The target was UPF0250 protein IMCC1989_2420 from Gammaproteobacteria.

Target sequence: MADNVNDQSTTPPVIEFPCHNYPVKIMGEASDTFLEFVLATTEVYAPNFDRNKVALKQSSKAKFSSVTVFITATGAKQLEEYHQALKANTAVKIVL

Starting nanobody (VHH), numbered sequentially along the chain: EVQLVESGGGLVQAGGSLRLSCVASGITISDDFMAWYRQPPGNERDWVATIDDDETDYADSVKGRFTVSRDNAKNTLYLQMNSLEPEDTATYYCWDVGDDIWGQGTLVTVSS

Computed backbone of the complex, before any changes:
């Protein structure tokens, strides 16, 4: 049984590939290695991403960090695999 | 035991306002990374807002209309929803992200 919602929730494509500067926001447990993990994973799945556009947000007391990257989205399979690779780390809680 | 209980949902006309509450018991949420999600009828849960310490963030679809806040004295998370649209119809959930605890949800119905 397909857990993907490609039949029951299929919408007209709103993204034409390749889609440049596609934003992905990753939120998870703050640590010395969180940003490094996000960047390393992004390099595997979107090796041309612009490292100058990476945004990191933390408050002074935050238990969590938010990283925004901008990638070239080349296809739905690439995005699915990227999201799953990010979520495979238990420190990652939200991928948008 | 540890619970999050949402309230404040109901039927409201488009253009109206509601304030949702999420009351925590068994834990203190004052410094926790908290989120609001919503599940429109027949759809998956969608992210609405996050709050961590004083840092907030919002889905584009609700920016400028919704405000997340908390009252530490009441151990309560709030979602102020203004200029409501029929597309905001959903069951709204609060989530303590760090403790991985969800509330049971409160239904908001926005009529046109």
């Amino acid at each position: 049984m397909a857990d993907n919602v490609n039949d029951q929730s299929t919408t007209p494509p709103v993204i034409e590939f390749p889609c440049h500067n596609y934003p992905v926001k990753i939120m998870g447990e703050a640590s010395d290695t969180f940003l490094e993990f996000v960047l390393a994973t992004t390099e595997v799945y979107a090796p041309n991403f612009d490292r100058n556009k990476v945004a990191l947000k933390q408050s002074s007391k935050a238990k969590f960090s938010s990283v925004t990257v901008f990638i070239t989205a080349t296809g739905a399979k690439q995005l699915e695999e990227y999201h799953q690779a990010l979520k495979a780390n238990t420190a990652v809680k939200i991928v948008l | 035991e540890v619970q999050l209980v949402e309230s404040g949902g109901g039927l409201v006309q488009a253009g109206g306002s509601l304030r949702l509450s999420c009351v925590a018991s068994g834990i203190t949420i004052s410094d926790d990374f908290m989120a609001w999600y919503r599940q429109p009828p027949g759809n998956e849960r969608d992210w609405v807002a996050t709050i961590d310490d004083d840092e907030t963030d919002y889905a584009d679809s609700v920016k400028g209309r919704f405000t997340v806040s908390r009252d530490n004295a009441k151990n309560t998370l709030y979602l102020q929803m203004n200029s409501l649209e029929p597309e905001d119809t959903a069951t709204y959930y609060c989530w303590d992200v760090g403790d991985d605890i969800w509330g049971q949800g409160t239904l908001v119905t926005v009529s046109s």

All structures and binding effects described here were computed rather than measured.

## Design 1: D52F

Binder Asp52, in CDR2, lay against target Ala62 and hydrogen-bonded to the backbone of target Phe64. Per the model, D52F probably enhanced recognition of the target, and the edit was carried forward.

The binder shifted, with the new ring contacting target Met27, Lys57, Gln58, Ser59, Phe64, Ser65 and Ser66. Binder Asp53 gained a hydrogen bond to the target's Ser60 backbone, while binder Asp54 and Glu55 formed salt bridges with target Lys57 and Lys25, respectively. Broad aromatic packing and these polar pairs likely outweighed the contacts lost.

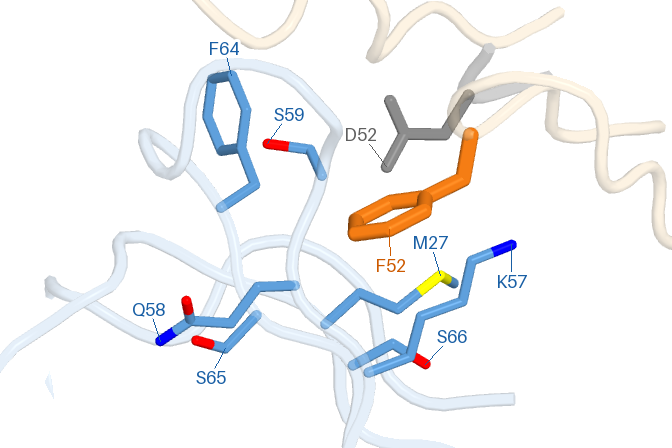
D52F, with the old binder laid onto the new pose, showing the old side chain in gray, the new one in orange, and target residues including Met27, Ser59 and Phe64 in blue. The close-ups each come from a single predicted structure, whose polar contacts are dashed; the description keeps to bonds found in a majority of the models.

## Design 2: D57Y

Binder Asp57, in CDR2, formed a salt bridge with target Lys25 and touched target Leu96. The D57Y form was predicted to perform on a par with the best design so far and was not kept.

Tyrosine rested against target Lys25, Met27 and Leu96, while binder Glu55 also lost its salt bridge to that lysine. Added packing may have balanced the lost charge pairing.

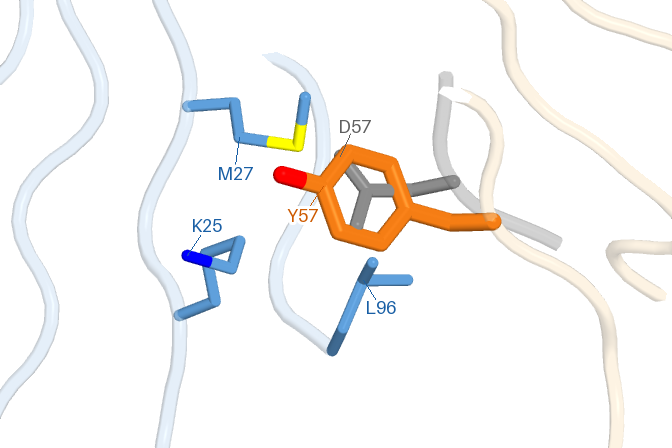
D57Y beside target Lys25, Met27 and Leu96.

## Design 3: S30D+F52D

Binder Ser30, in CDR1, grazed target Lys61, while binder Phe52 covered the patch around target Met27, Ser59 and Phe64. In the predictions, S30D+F52D behaved as a severely compromised binder and was dropped.

The pose moved, and binder Asp52 touched only target Ser59. Binder Asp30 stayed peripheral, so losing the ring was the likelier cause, although neither edit was tested alone.

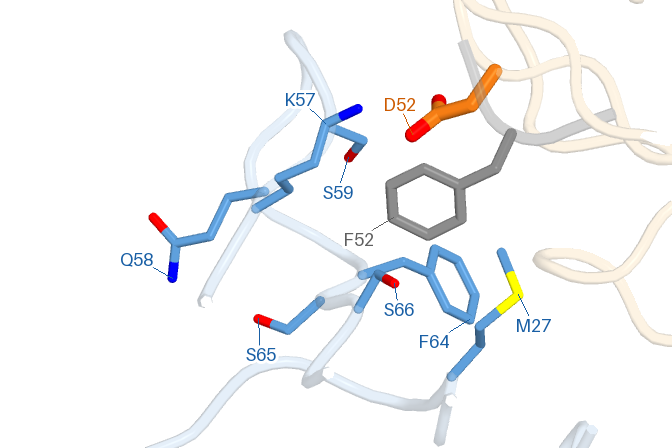
F52D with target Met27, Lys57 to Ser59 and Phe64 to Ser66.

## Design 4: T50I

Binder Thr50, in CDR2, sat against target Met27. T50I was predicted to be strongly affinity-reducing and was discarded.

Isoleucine reached target Met27 and Leu96, but the salt bridges from binder Asp31 to target Lys61 and binder Asp54 to target Lys57 disappeared. The larger side chain may have disturbed a close fit, though the contacts did not clearly explain so large a loss.

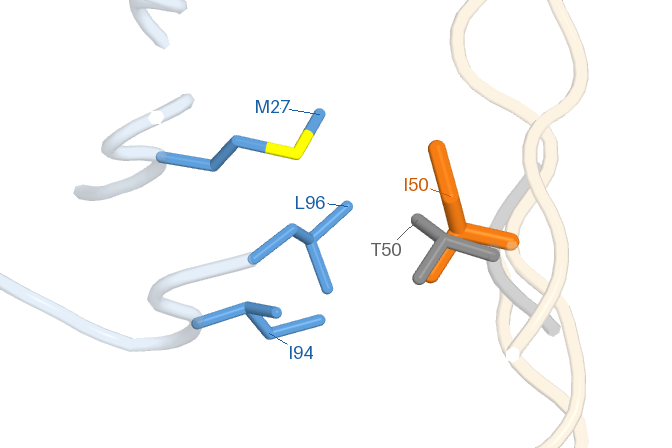
T50I near target Met27, Ile94 and Leu96.

## Design 5: F33W

Binder Phe33, in CDR1, met the hydrophobic strand residues Met27, Phe64 and Ile94 of the target. According to the model, F33W probably impaired recognition severely, so phenylalanine stayed.

Tryptophan kept those partners and added target Gly28, but binder Asp53 and Asp54 lost contacts with target Ser59, Ser60 and Lys57. The bulkier ring may have nudged CDR2 out of position.

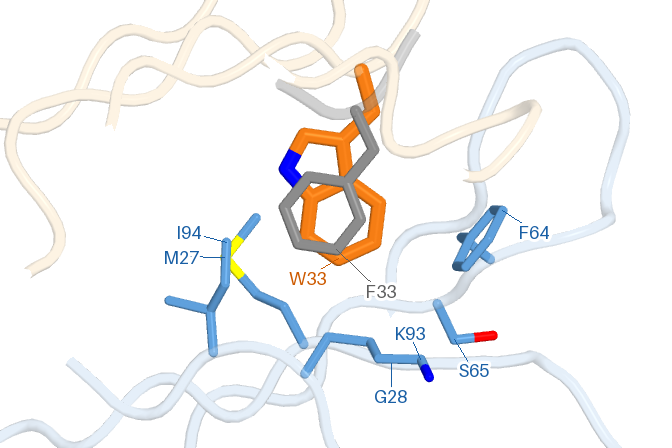
F33W among target residues including Met27, Gly28, Phe64 and Ile94.

## Design 6: D32S+F33Y+G98S

In the binder's CDR1, Asp32 had no stable partner and Phe33 touched target Met27, Phe64 and Ile94. Binder Gly98, in CDR3, brushed target Phe64. The D32S+F33Y+G98S form performed far worse in the predictions than the best design so far and was set aside.

The binder could not be placed reliably, leaving no contacts to interpret. A hydroxyl on the hydrophobic patch or the loss of a flexible glycine could have contributed.

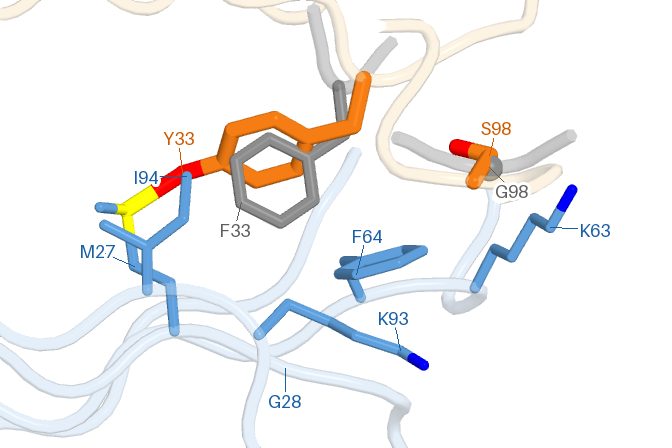
F33Y+G98S with target residues including Met27, Phe64 and Ile94.

## Design 7: A35W+D53L

Binder Ala35, in CDR1, only just reached target Ile94. Binder Asp53, in CDR2, touched target Ser59 and hydrogen-bonded to target Ser60 in the same loop. A35W+D53L was modelled as a much poorer binder and was not retained.

No dependable binding arrangement emerged. Tryptophan may have crowded the interface, and leucine's side chain could not replace the hydrogen bonds, but these effects were not separated.

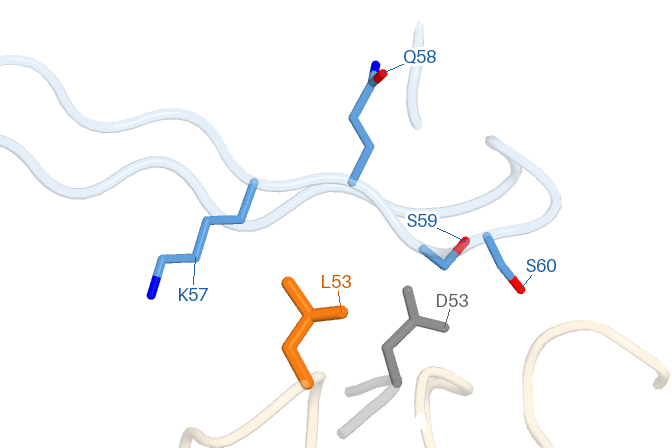
D53L beside target Lys57, Gln58, Ser59 and Ser60.

## Design 8: D54E

Binder Asp54, in CDR2, formed a salt bridge with target Lys57. The computed effect of D54E was affinity-neutral, and aspartate stayed.

The longer glutamate found no lasting partner. This bridge therefore seemed dispensable, perhaps because binder Glu55 also paired with target Lys57.

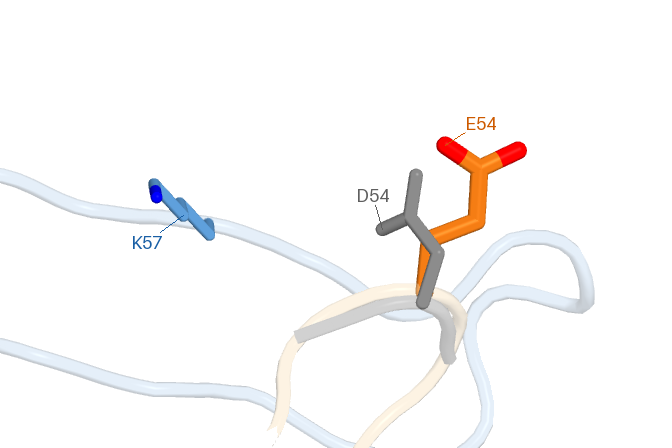
D54E near target Lys57.

## Design 9: D32S

Binder Asp32, in CDR1, made no consistent contact with the target. Per the model, D32S probably left recognition intact, and it was not adopted.

Serine was similarly unengaged, which likely explained the tolerance. This pointed to F33Y, G98S or both as the problem in design 6.

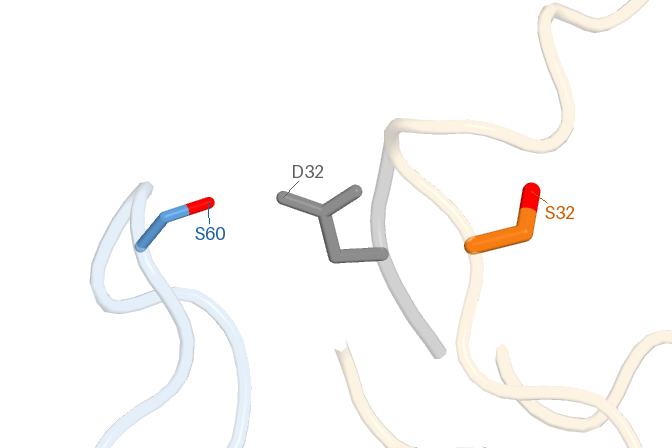
D32S with target Ser60.

## Design 10: D31S+F52W+G98N

Binder Asp31, in CDR1, formed a salt bridge with target Lys61. Binder Phe52 occupied its broad patch, and binder Gly98 skimmed target Phe64. The D31S+F52W+G98N form was predicted to perform worse than the best design so far and was dropped.

Tryptophan kept phenylalanine's partners, and asparagine leaned on target Phe64. Serine still touched target Lys61 but could not pair with its charge, and binder Asp54 lost its bridge too. Weaker electrostatics or added bulk could have been responsible.

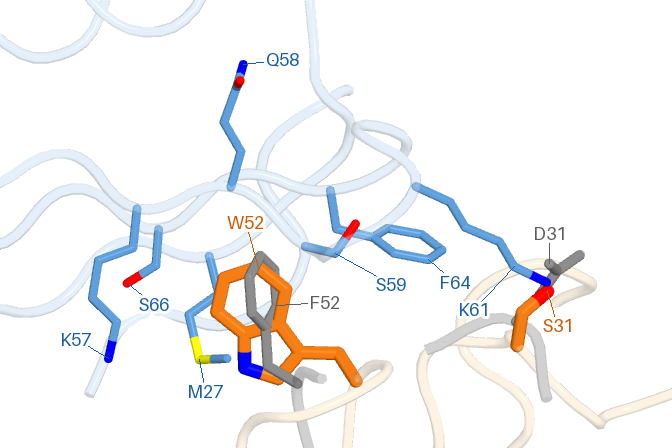
F52W+D31S with target residues including Met27, Lys61 and Phe64.

## Design 11: F52S

Binder Phe52 contacted target Met27, Lys57 to Ser59 and Phe64 to Ser66. Variant F52S behaved in the model as a greatly weakened binder, so phenylalanine remained.

Serine reached only target Phe64, and binder Asp54 and Glu55 lost their salt bridges. This single edit suggested that the ring both supplied packing and positioned its acidic neighbours.

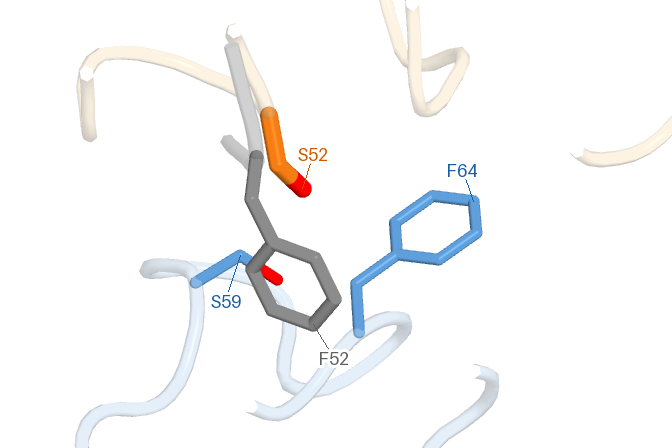
F52S near target Ser59 and Phe64, with the old binder laid onto the new pose.

## Design 12: E55D

Binder Glu55, in CDR2, formed salt bridges with target Lys25 and Lys57. E55D was predicted to be affinity-neutral and was not carried forward.

The shorter aspartate paired only with target Lys57, and the bridges from binder Asp31 and Asp54 also vanished. Such pairs may have contributed little individually, as is common where water competes for charges.

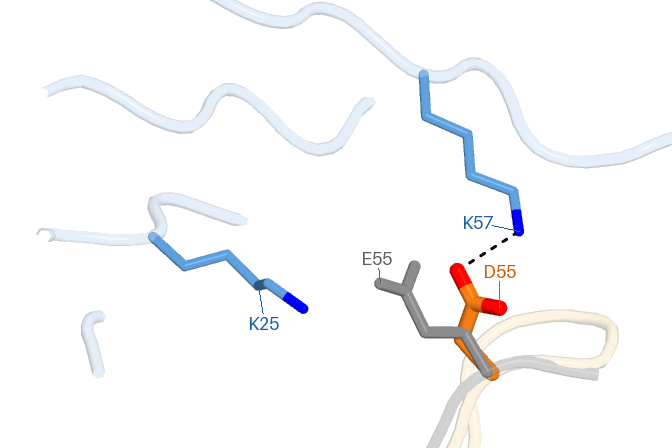
E55D beside target Lys25 and Lys57.

## Design 13: W95D+G98F

In the binder's CDR3, Trp95 lay against target Lys93 and Ile94, while Gly98 lightly touched target Phe64. The model indicated that W95D+G98F probably impaired recognition greatly, and both edits were discarded.

The binder's placement was too uncertain to assign contacts. Plausible causes were a charge beside hydrophobic target Ile94, or a large ring where glycine had been.

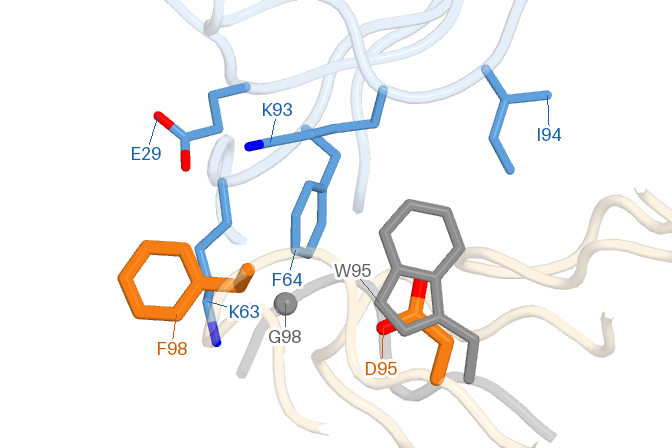
W95D+G98F with target Glu29, Lys63, Phe64, Lys93 and Ile94.

## Design 14: F33L+W95F+V97A

Binder Phe33 touched target Met27, Phe64 and Ile94. In CDR3, binder Trp95 contacted target Lys93 and Ile94, and binder Val97 met the same lysine. The F33L+W95F+V97A form was predicted to outperform the best design so far, and all three edits joined D52F.

Leucine and alanine kept their predecessors' partners, whereas binder Phe95 had no persistent contact. Binder Asp32 gained a salt bridge with target Lys63, while binder Asp54 lost its own. Binder Asp100 reached target Lys93 but also approached the like-charged target Glu29. Smaller side chains may have allowed closer seating, though no single edit could be credited.

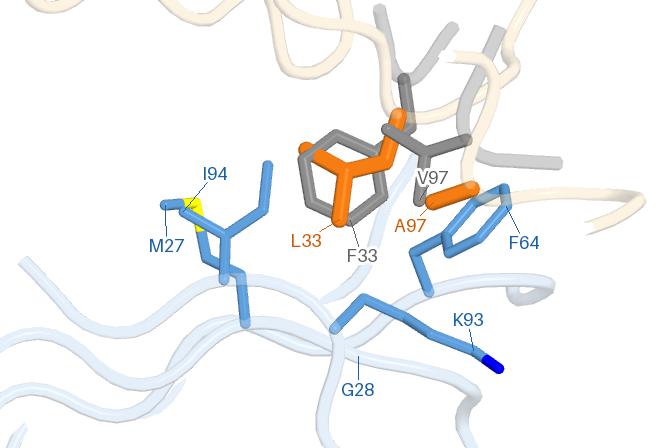
F33L+V97A with target Met27, Gly28, Phe64, Lys93 and Ile94.

## Design 15: D31Y+F52Y

Binder Asp31 paired with target Lys61, and binder Phe52 still covered the patch around target Met27 and Phe64. D31Y+F52Y behaved as a far weaker binder in the predictions and was not kept.

Binder Tyr31 touched target Lys61 without a salt bridge, and binder Glu55 lost its bridge to target Lys25. Binder Tyr52 hydrogen-bonded to the target backbone at Lys57, Ser59, Phe64 and Ser66, but no longer packed against target Lys57, Gln58 or Ser65. Burying its hydroxyl may have cost more than those bonds returned, although D31Y could also have contributed.

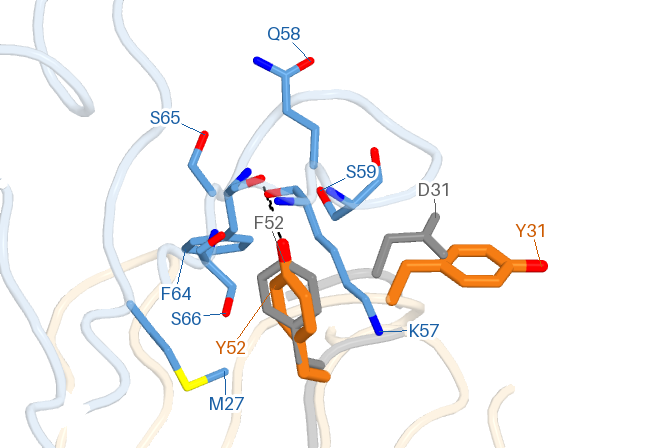
F52Y+D31Y with target residues including Lys57, Ser59, Phe64 and Ser66.

## Design 16: F52Y+E55D

Binder Phe52 held the same patch, while binder Glu55 bridged target Lys25 and Lys57. F52Y+E55D was computed to be strongly affinity-reducing and was dropped.

Tyrosine repeated its backbone hydrogen bonds and narrower packing. Aspartate paired only with target Lys57, and binder Asp100 lost contact with target Lys93 and Glu29. Because E55D alone had been neutral in an earlier background, tyrosine was the likelier cause in both F52Y designs.

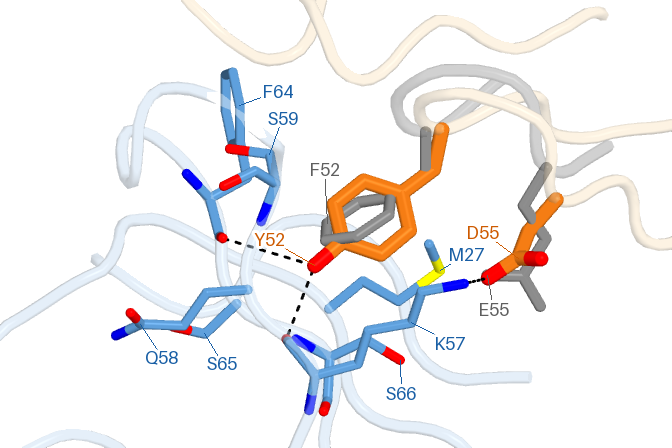
F52Y+E55D with target residues including Met27, Lys57 and Phe64.

## Design 17: T50V+D57Y

Binder Thr50 touched target Met27, while binder Asp57 paired with target Lys25 and contacted target Leu96. Per the model, T50V+D57Y probably enhanced recognition, and both edits were kept.

Valine met target Met27 and Ile94, and tyrosine covered target Lys25, Met27 and Leu96. Binder Glu55 lost its bridge to target Lys25. Unlike isoleucine, valine removed threonine's hydroxyl without adding much bulk, which likely suited this hydrophobic surface. D57Y had been neutral in a different background, so the gain could have come from T50V or from the combination.

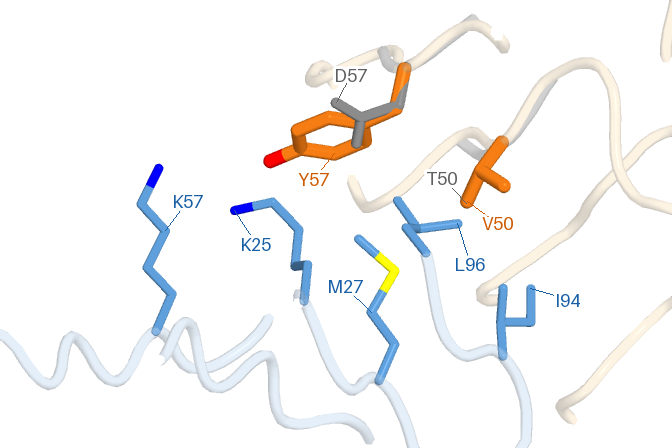
T50V+D57Y with target Lys25, Met27, Lys57, Ile94 and Leu96.

## Overall best design

The best design carried F33L+T50V+D52F+D57Y+W95F+V97A. It was predicted to bind far better than the starting nanobody, with a confidently modelled interface.

Final sequence: EVQLVESGGGLVQAGGSLRLSCVASGITISDDLMAWYRQPPGNERDWVAVIFDDETYYADSVKGRFTVSRDNAKNTLYLQMNSLEPEDTATYYCFDAGDDIWGQGTLVTVSS

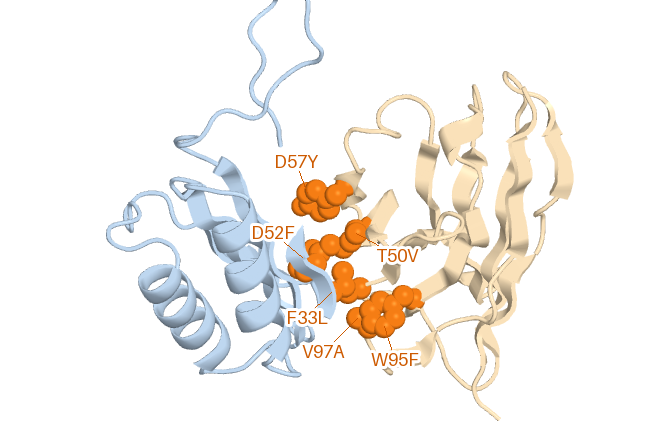
The final complex, with the target in pale blue, the binder in pale orange and side chains that differ from the start as orange spheres.

## What the predictions favored

The predictions favored closely fitted hydrophobic side chains over target Met27, Phe64, Ile94 and Leu96. The clearest preference was phenylalanine at binder position 52. The best combination added binder Leu33, Val50 and Tyr57 on that surface, with the reduced bulk of Phe95 and Ala97 beside target Ile94 and Lys93, although these edits brought gains only in groups.

Around this core, the favored design kept acidic residues facing target lysines: binder Asp31, Asp32, Glu55 and Asp100 paired with target Lys61, Lys63, Lys57 and Lys93, respectively. Binder Asp53 hydrogen-bonded to target Ser60. Several individual salt bridges appeared expendable.

The predictions argued against small polar residues or tyrosine at binder position 52, tryptophan at 33 and isoleucine at 50. Designs that replaced binder Gly98 or combined A35W+D53L also fared poorly, though their causes were not isolated. Side-chain size and fit appeared to matter more than extra contacts or hydrogen bonds.